# Side-chain changes in a minibinder against a GyrI-like protein

The target was a GyrI-like domain-containing protein from Eubacteriales, possibly represented here by a single domain. Its binding site spanned helices, strands and loops, with aromatic, aliphatic and charged side chains.

Target sequence: MIQERFENITLAYQRSIGPYGQHNRHFMENFKQTLDREQLLDDQSVIFGIALDDPTRVAAEKLRYDLGLVLRRGQSTSLETRTLEDGLYAVFEVPHTEADILSFWKDLPVLTQGLPADWRRPIIERYAAPMIARHLCEMCVPLIRPL

The starting minibinder had 68 residues and three helices: DAEYEAVKKAWDKRLAGFEDELSEEILKEVREIFESLLAWAKSQGLRPSEIQVFGTFIAQLPFLSKNN

A model of the two together, with the target as the first chain:
């Protein structure tokens, strides 16, 4: 685990509205195709997945899920953009397998013990091209900032 | 307590939608993990309205599909 500050992040994004789950695979595939058509994908690209709503409290047809490319200097796009609020994150490398994803969720209390995790904000899924090439993904747990 | 029971019922309803997509073994493990996380949150004094992290968990379930 590494603590990392996310600062000055602009996301070129698309938003899916509807039940979390089945749509996410097709949404990611379609998002990557859109990025590829704009020549925005390369071996340094970083994509964020962000579940913006709590499915136990928000109706399934209103659930928001964002996929966003982290724009690098000099990149331009026709996609809508938004800024991510600056903040501190605990970043966990997770092998991109069913077993390790389940273990991350099972172990989340132990993994975050002693950290000021902010449970009211979503965990960010980070898919950096160099990490994906190594069959790794990153789970970014937001931290509460000190005063 | 009624708030935690409501969340548990809502979660069970969401998981029922995955019975045809996830193997019985994976679905059982997902239920156990969620129940453990909810119990842990309660032990920490976290109200369900203060816990948004479960959205990411559900969003990742299709990766666990038995068709993978």
């Amino acid at each position: 685990m590494i603590q990392e500050r996310f600062e000055n992040i602009t996301l070129a994004y698309q938003r899916s509205i509807g039940p979390y789950g089945q749509h996410n695979r097709h949404f990611m595939e379609n998002f990557k195709q859109t990025l590829d058509r704009e020549q925005l994908l390369d071996d340094q690209s970083v994509i964020f997945g962000i579940a913006l709503d709590d499915p136990t409290r928000v109706a399934a047809e209103k659930l928001r899920y964002d996929l966003g490319l982290v724009l690098r200097r000099g990149q331009s796009t026709s996609l809508e953009t938004r800024t991510l609020e600056d903040g501190l994150y605990a970043v966990f490398e997770v092998p991109h397998t069913e077993a390790d994803i389940l273990s991350f969720w099972k172990d989340l209390p132990v993994l975050t013990q002693g950290l000021p995790a902010d449970w009211r904000r979503p965990i960010i899924e980070r898919y950096a091209a160099p990490m994906i090439a190594r069959h790794l993904c990153e789970m970014c747990v937001p931290l509460i900032r000190p005063l | 307590d009624a708030e935690y029971e409501a969340v548990k019922k809502a979660w069970d309803k969401r998981l029922a939608g995955f019975e045809d997509e996830l193997s019985e073994e994976i679905l059982k493990e997902v239920r156990e993990i969620f129940e453990s996380l909810l119990a842990w949150a309660k032990s920490q004094g976290l109200r369900p309205s203060e816990i948004q992290v479960f959205g990411t968990f559900i969003a990742q379930l299709p990766f666990l599909s038995k068709n993978n």

No binder described here was made or assayed, and all structures and binding effects are predictions. Each design was built on, and compared with, the best one so far, called the incumbent. Changes always refer to the binder.

## Design 1: Asn56 and Lys57

Asparagine in place of Thr56, with lysine in place of Phe57, gave much lower predicted affinity. Both original helix 3 residues had rested against target Trp105, and the threonine had also hydrogen-bonded to the backbone of target Ile123. The variant could not be placed reliably, perhaps because polar and charged groups suited this hydrophobic surface poorly.

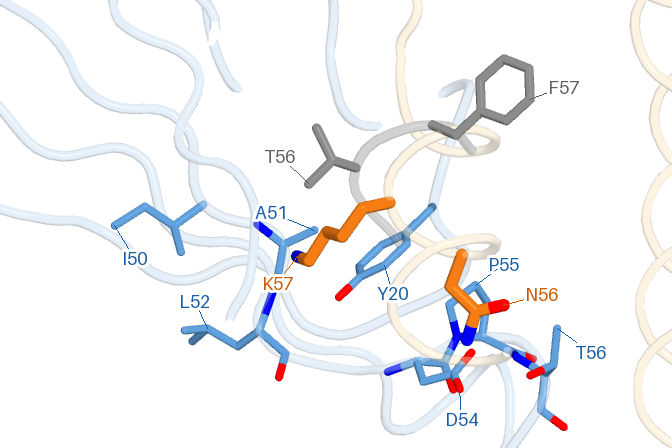
Asn56 and Lys57 (orange) and their predecessors (gray), overlaid on the earlier pose near target Ala51, Asp54 and Pro55 (blue). The close-ups each come from a single predicted structure, whose polar contacts are dashed; the text counts only contacts that most of the models share.

## Design 2: Leu33 and Ile37

With leucine in place of Ile33 and isoleucine in place of Leu37, predicted affinity fell sharply. In helix 2, residue 33 kept target Trp105 and Lys106 but lost Leu102, while residue 37 left target Pro109 and only grazed Trp105. The changes merely moved side-chain branches, suggesting that shape mattered beyond hydrophobicity.

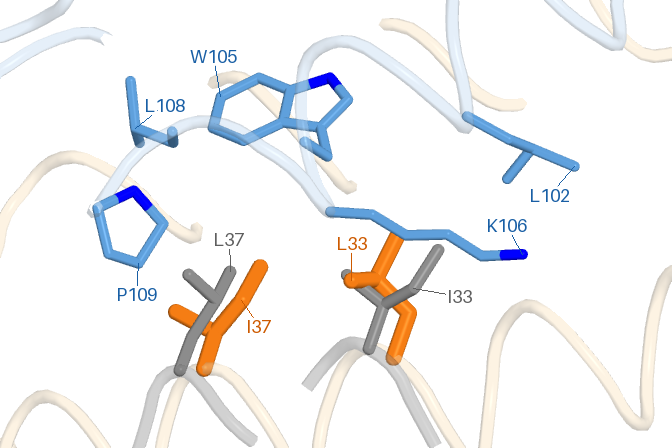
Leu33 and Ile37 beside target Leu102, Trp105 and Pro109.

## Design 3: Met33 and Met46

Methionine in place of both Ile33 and Leu46 also left predicted affinity far lower. Loop residue 46 still met target Trp119, but residue 33 again lost target Leu102, and binder Thr56 lost target Glu125. Flexible methionine may have fitted less snugly, although neither change was tried alone.

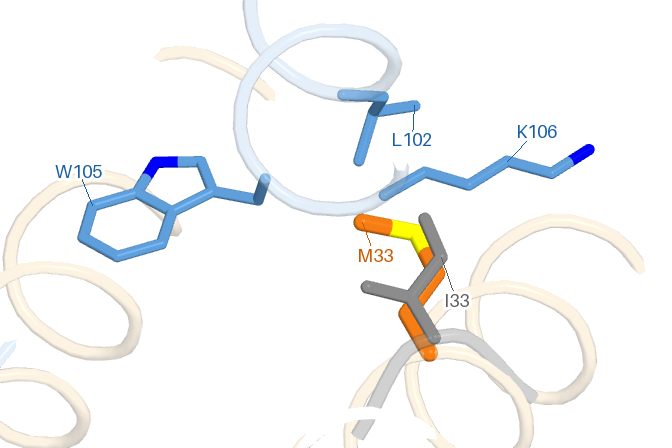
Met33 with target Leu102, Trp105 and Lys106.

## Design 4: Gln14

Glutamine in place of Arg14 left predicted affinity essentially unchanged. From helix 1, arginine had hydrogen-bonded to the backbone of target Pro55 and Val58 and lain against Ala60. The shorter glutamine only brushed Ala60, so those bonds apparently contributed little in this background. The starting design remained the incumbent.

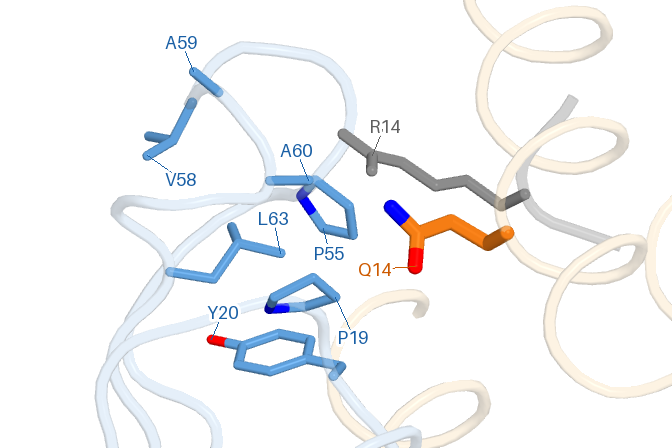
Gln14 near target Pro55, Val58 and Ala60.

## Design 5: Leu57

Predicted affinity was higher with leucine in place of Phe57. Either side chain touched target Trp105, but the surroundings shifted. Binder Val53 gained a backbone hydrogen bond with target Trp119 and contact with Pro122, while binder Leu46 lost target Trp119. The smaller side chain may have let helix 3 settle differently. This design became the incumbent.

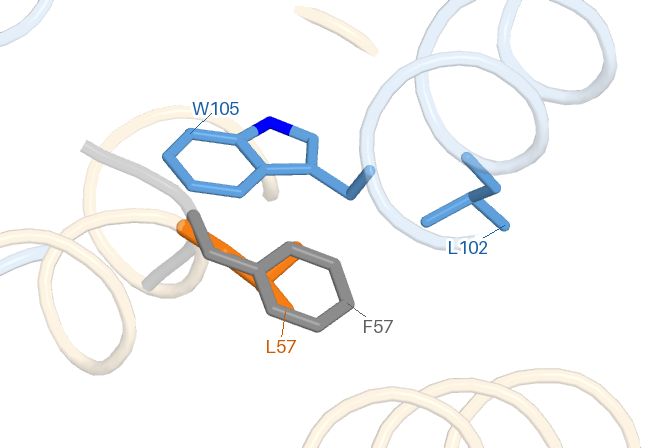
Leu57 beside target Leu102 and Trp105.

## Design 6: Val33, Arg50, Leu52 and Gly62

Valine in place of Ile33, arginine in place of Glu50, leucine in place of Gln52 and glycine in place of Pro62 together made predicted affinity much lower. In the binder's loop, a salt bridge to target Arg120 gave way to a close, probably repulsive pairing of positive charges. Val33 lost target Leu102, and Gly62 scarcely reached target Gly21 and Asn24. The broader contacts of binder Leu52 evidently did not compensate.

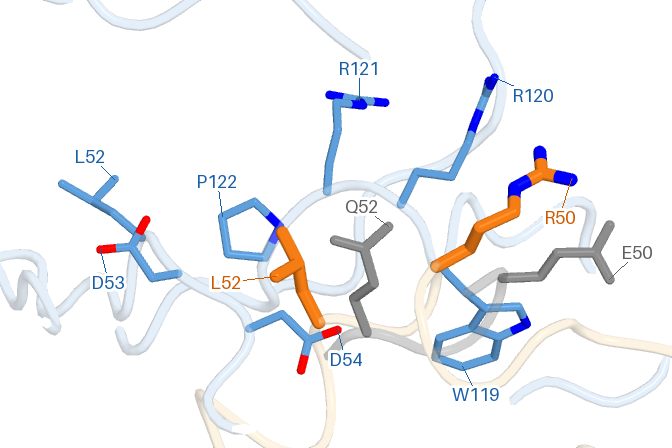
Leu52 and Arg50 near target Asp54, Trp119 and Arg120.

## Design 7: Arg33, Leu34, Asn56 and Lys62

Far lower predicted affinity followed from arginine in place of Ile33, leucine in place of Phe34, asparagine in place of Thr56 and lysine in place of Pro62. No dependable binding arrangement emerged. Arginine put a charge where isoleucine had met target Leu102, Trp105 and Lys106, a plausible mismatch that could not be separated from the other changes.

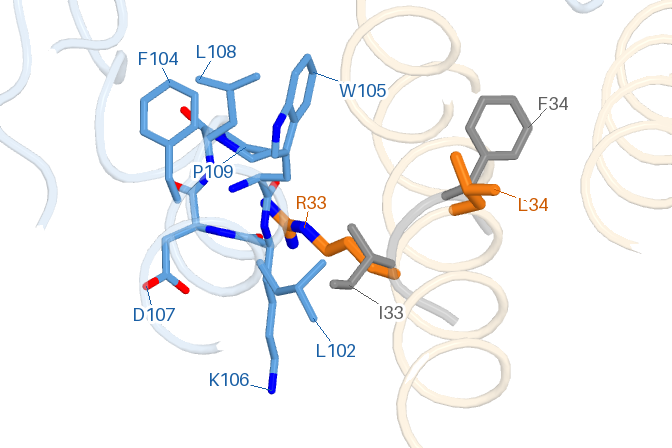
Arg33 and Leu34 overlaid on the earlier pose, near target Leu102, Trp105 and Lys106.

## Design 8: Trp33, Trp57, Asn60 and His64

Tryptophan in place of both Ile33 and Leu57, asparagine in place of Gln60 and histidine in place of Leu64 lowered predicted affinity greatly. The binder's position became uncertain. The new rings may have crowded target Trp105, to which Gln60 had hydrogen-bonded, and histidine may have suited target Ile101 and Leu102 less well than leucine.

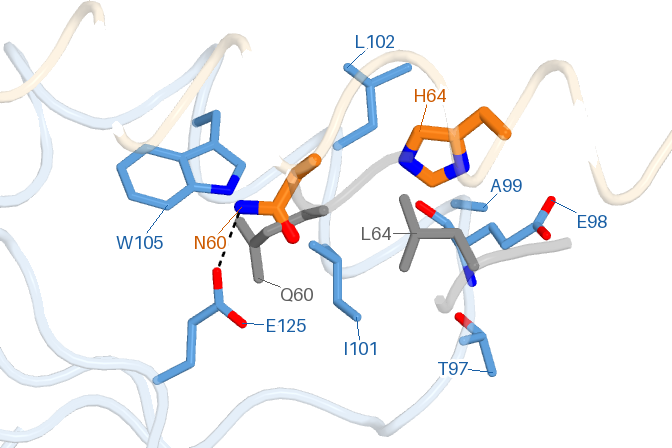
Asn60 and His64 with target Glu98, Ile101, Leu102 and Trp105.

## Design 9: Gln14 alongside Leu57

Glutamine in place of Arg14, now in the Leu57 incumbent, gave lower predicted affinity. Glutamine touched target Pro55 but lost Ala60 and the backbone hydrogen bonds, and binder Ile58 also lost target Pro55. The same bonds had been dispensable earlier, so arginine's value seemed to depend on the rest of the interface.

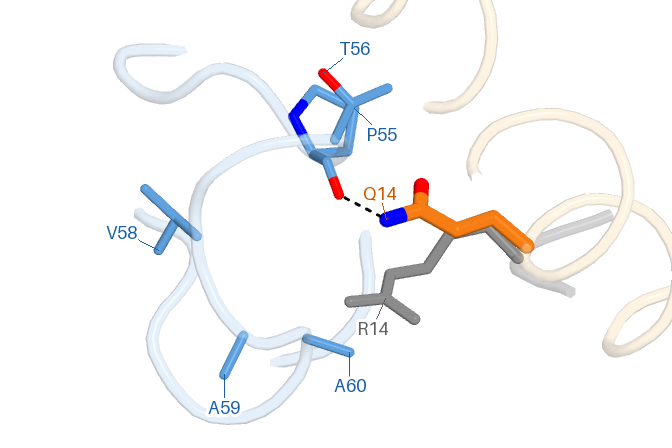
Gln14 beside target Pro55, Val58 and Ala60.

## Design 10: His7, Trp18, Asn26 and Leu56

Predicted affinity declined with histidine in place of Val7, tryptophan in place of Phe18, asparagine in place of Ile26 and leucine in place of Thr56. His7 and Asn26 formed hydrogen bonds to target Thr56 and Glu98, respectively, and Trp18 stayed against target Gly21. Leu56 traded target Ala51 for Trp105, Ile123 and Glu125. These largely reasonable contacts did not explain the decline.

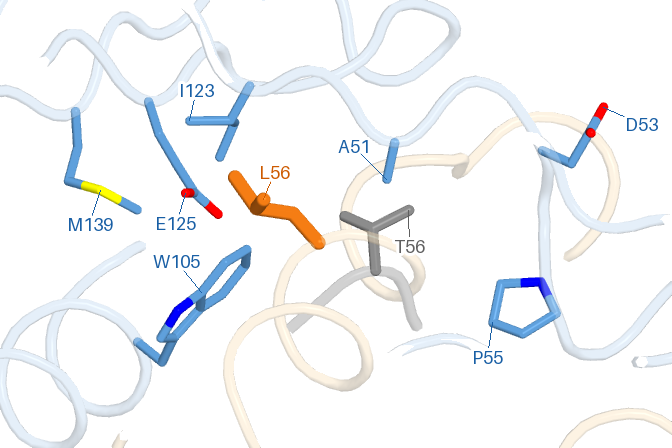
Leu56 among target Ala51, Trp105, Ile123 and Glu125.

## Design 11: Met59 and Ile60

Methionine in place of Ala59, with isoleucine in place of Gln60, made little difference to predicted affinity. Met59 added target Ala51 to its neighbours Tyr20 and Tyr65, while Ile60 lay against target Ile101 and Leu102. Hydrogen bonds to target Asn24 and Trp105 disappeared, as did binder Glu50's salt bridge. Hydrophobic gains may have offset the polar losses, and the incumbent stood.

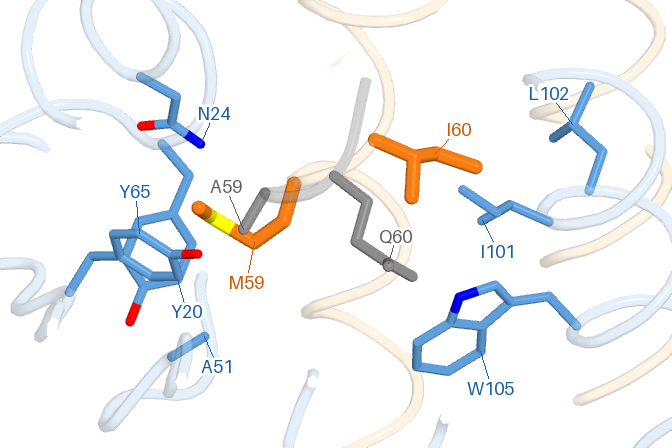
Met59 and Ile60 with target Tyr20, Tyr65, Ile101 and Trp105.

## Design 12: Asn52 and Met58

Asparagine in place of Gln52 and methionine in place of Ile58 raised predicted affinity. Loop residue 52 kept its backbone hydrogen bond with target Trp119 and shifted from target Asp54 to Arg120. Residue 58 still met target Tyr20 and Pro55. Binder Leu37, Leu46 and Val53 gained target Leu108, Trp119 and Trp105, respectively, suggesting better hydrophobic seating despite some losses. Both changes were carried forward.

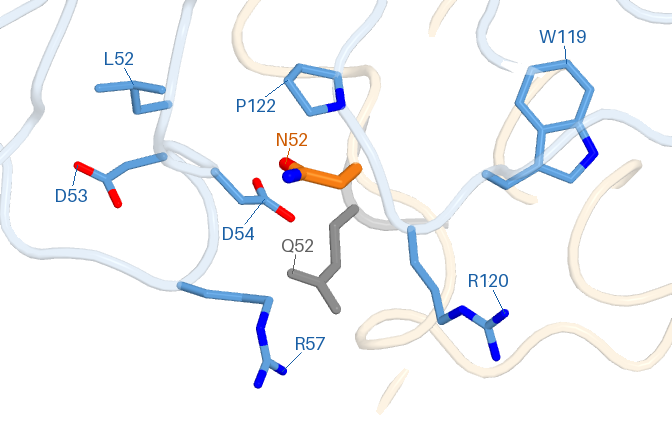
Asn52 near target Asp54, Trp119 and Arg120.

## Design 13: Leu54

With leucine in place of Phe54, predicted affinity was much lower. Both side chains only skimmed target Asp54 and Pro55, although binder Ile51 lost target Trp119. Direct contacts hardly accounted for so large an effect; the phenylalanine may have supported the binder's own fold around helix 3.

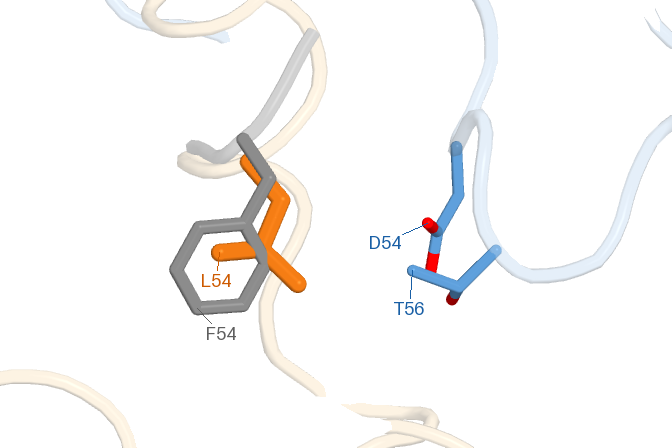
Leu54 near target Asp54 and Thr56.

## Design 14: Ser48 and Gln51

Serine in place of Pro48 and glutamine in place of Ile51 resulted in lower predicted affinity. Both loop positions gained backbone hydrogen bonds to target Arg57, and residue 51 kept target Trp119. However, binder Val53 lost target Trp105 and Ile123. The more polar, probably looser loop may have cost more in hydrophobic contact than its new bonds returned.

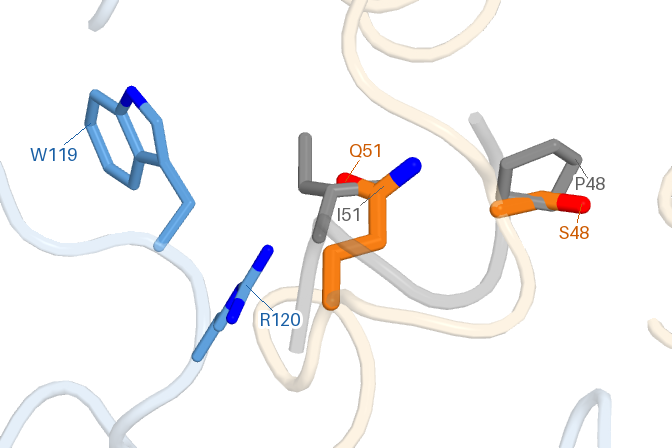
Gln51 and Ser48 with target Trp119 and Arg120.

## Design 15: Ala7, Tyr40, Phe57 and Gln62

Alanine in place of Val7, tyrosine in place of Trp40, phenylalanine in place of Leu57 and glutamine in place of Pro62 yielded higher predicted affinity. Gln62 hydrogen-bonded to the backbone of target Arg25, an option that proline's side chain lacks. Tyr40 kept target Pro109 and Trp119, and its smaller ring may have helped binder Leu37 and Ala41 reach that tryptophan. Ala7 largely withdrew from target Thr56, while the restored Phe57 met target Trp105. No single change could be credited, and all entered the incumbent.

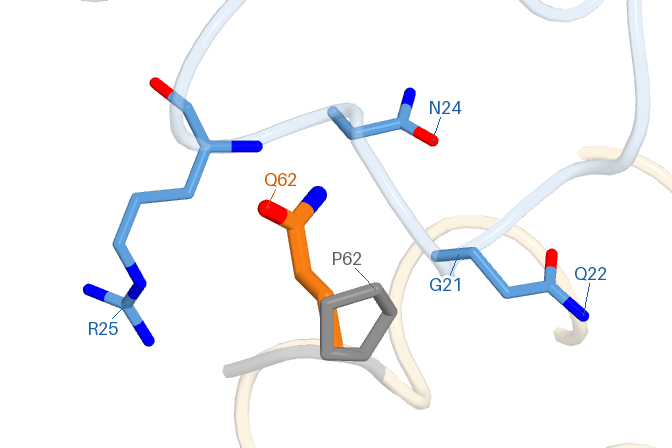
Gln62 beside target Gly21, Asn24 and Arg25.

## Design 16: Trp40, Glu49, Phe58 and Ser62

Predicted affinity dropped steeply with tryptophan in place of Tyr40, glutamate in place of Ser49, phenylalanine in place of Met58 and serine in place of Gln62. The short serine lost target Asn24 and the bond to Arg25, and binder Leu37 and Ala41 lost target Trp119. Glu49 met target Arg57 without a salt bridge, and Phe58 kept its predecessor's partners. The losses, mirroring the preceding gains, probably contributed.

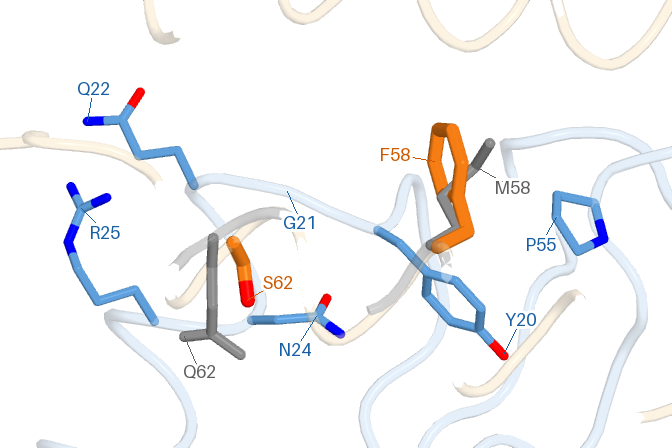
Ser62 and Phe58 with target Tyr20, Asn24, Arg25 and Pro55.

## The resulting binder

Design 15 was the best overall, with a confidently modelled interface and far higher predicted affinity than the start. It retained Ala7, Tyr40, Asn52, Met58 and Gln62, with position 57 back at phenylalanine.

Its sequence: DAEYEAAKKAWDKRLAGFEDELSEEILKEVREIFESLLAYAKSQGLRPSEINVFGTFMAQLQFLSKNN

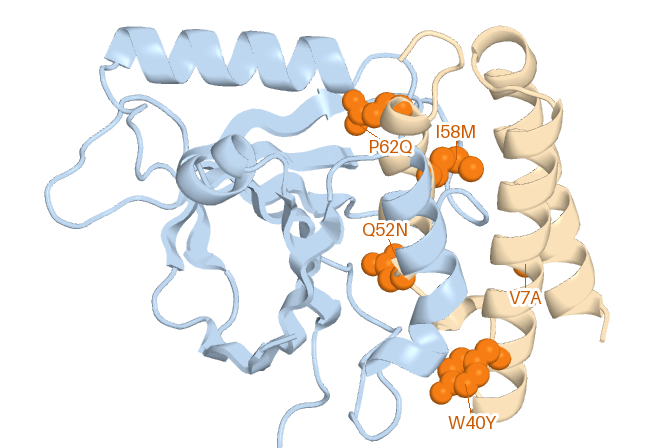
The whole final complex, with the target pale blue, the binder pale orange and side chains differing from the start as orange spheres.

## What the target wanted

The predictions favored hydrophobic cover for target Trp105 and Trp119. Around the former, the binder presented Ile33, Thr56 and either leucine or phenylalanine at 57; around the latter, Leu37, Tyr40, Leu46 and Val53. Binder Met58 covered target Tyr20 and Pro55, and binder Phe63 and Leu64 met target Ile101.

The favored polar groups were binder Glu50 and Asn52 beside target Arg120, binder Gln62 reaching the backbone of target Arg25, and, depending on background, binder Arg14. Binder positions 59 and 60 tolerated a joint hydrophobic replacement.

The predictions argued against replacing binder Phe54 with leucine, despite its slight contact. With less certainty, because the changes came in groups, they disfavored replacing Ile33 or Thr56, putting charge or extra bulk against target Trp105, and setting a positive residue opposite target Arg120. Added hydrogen bonds did not reliably raise predicted affinity.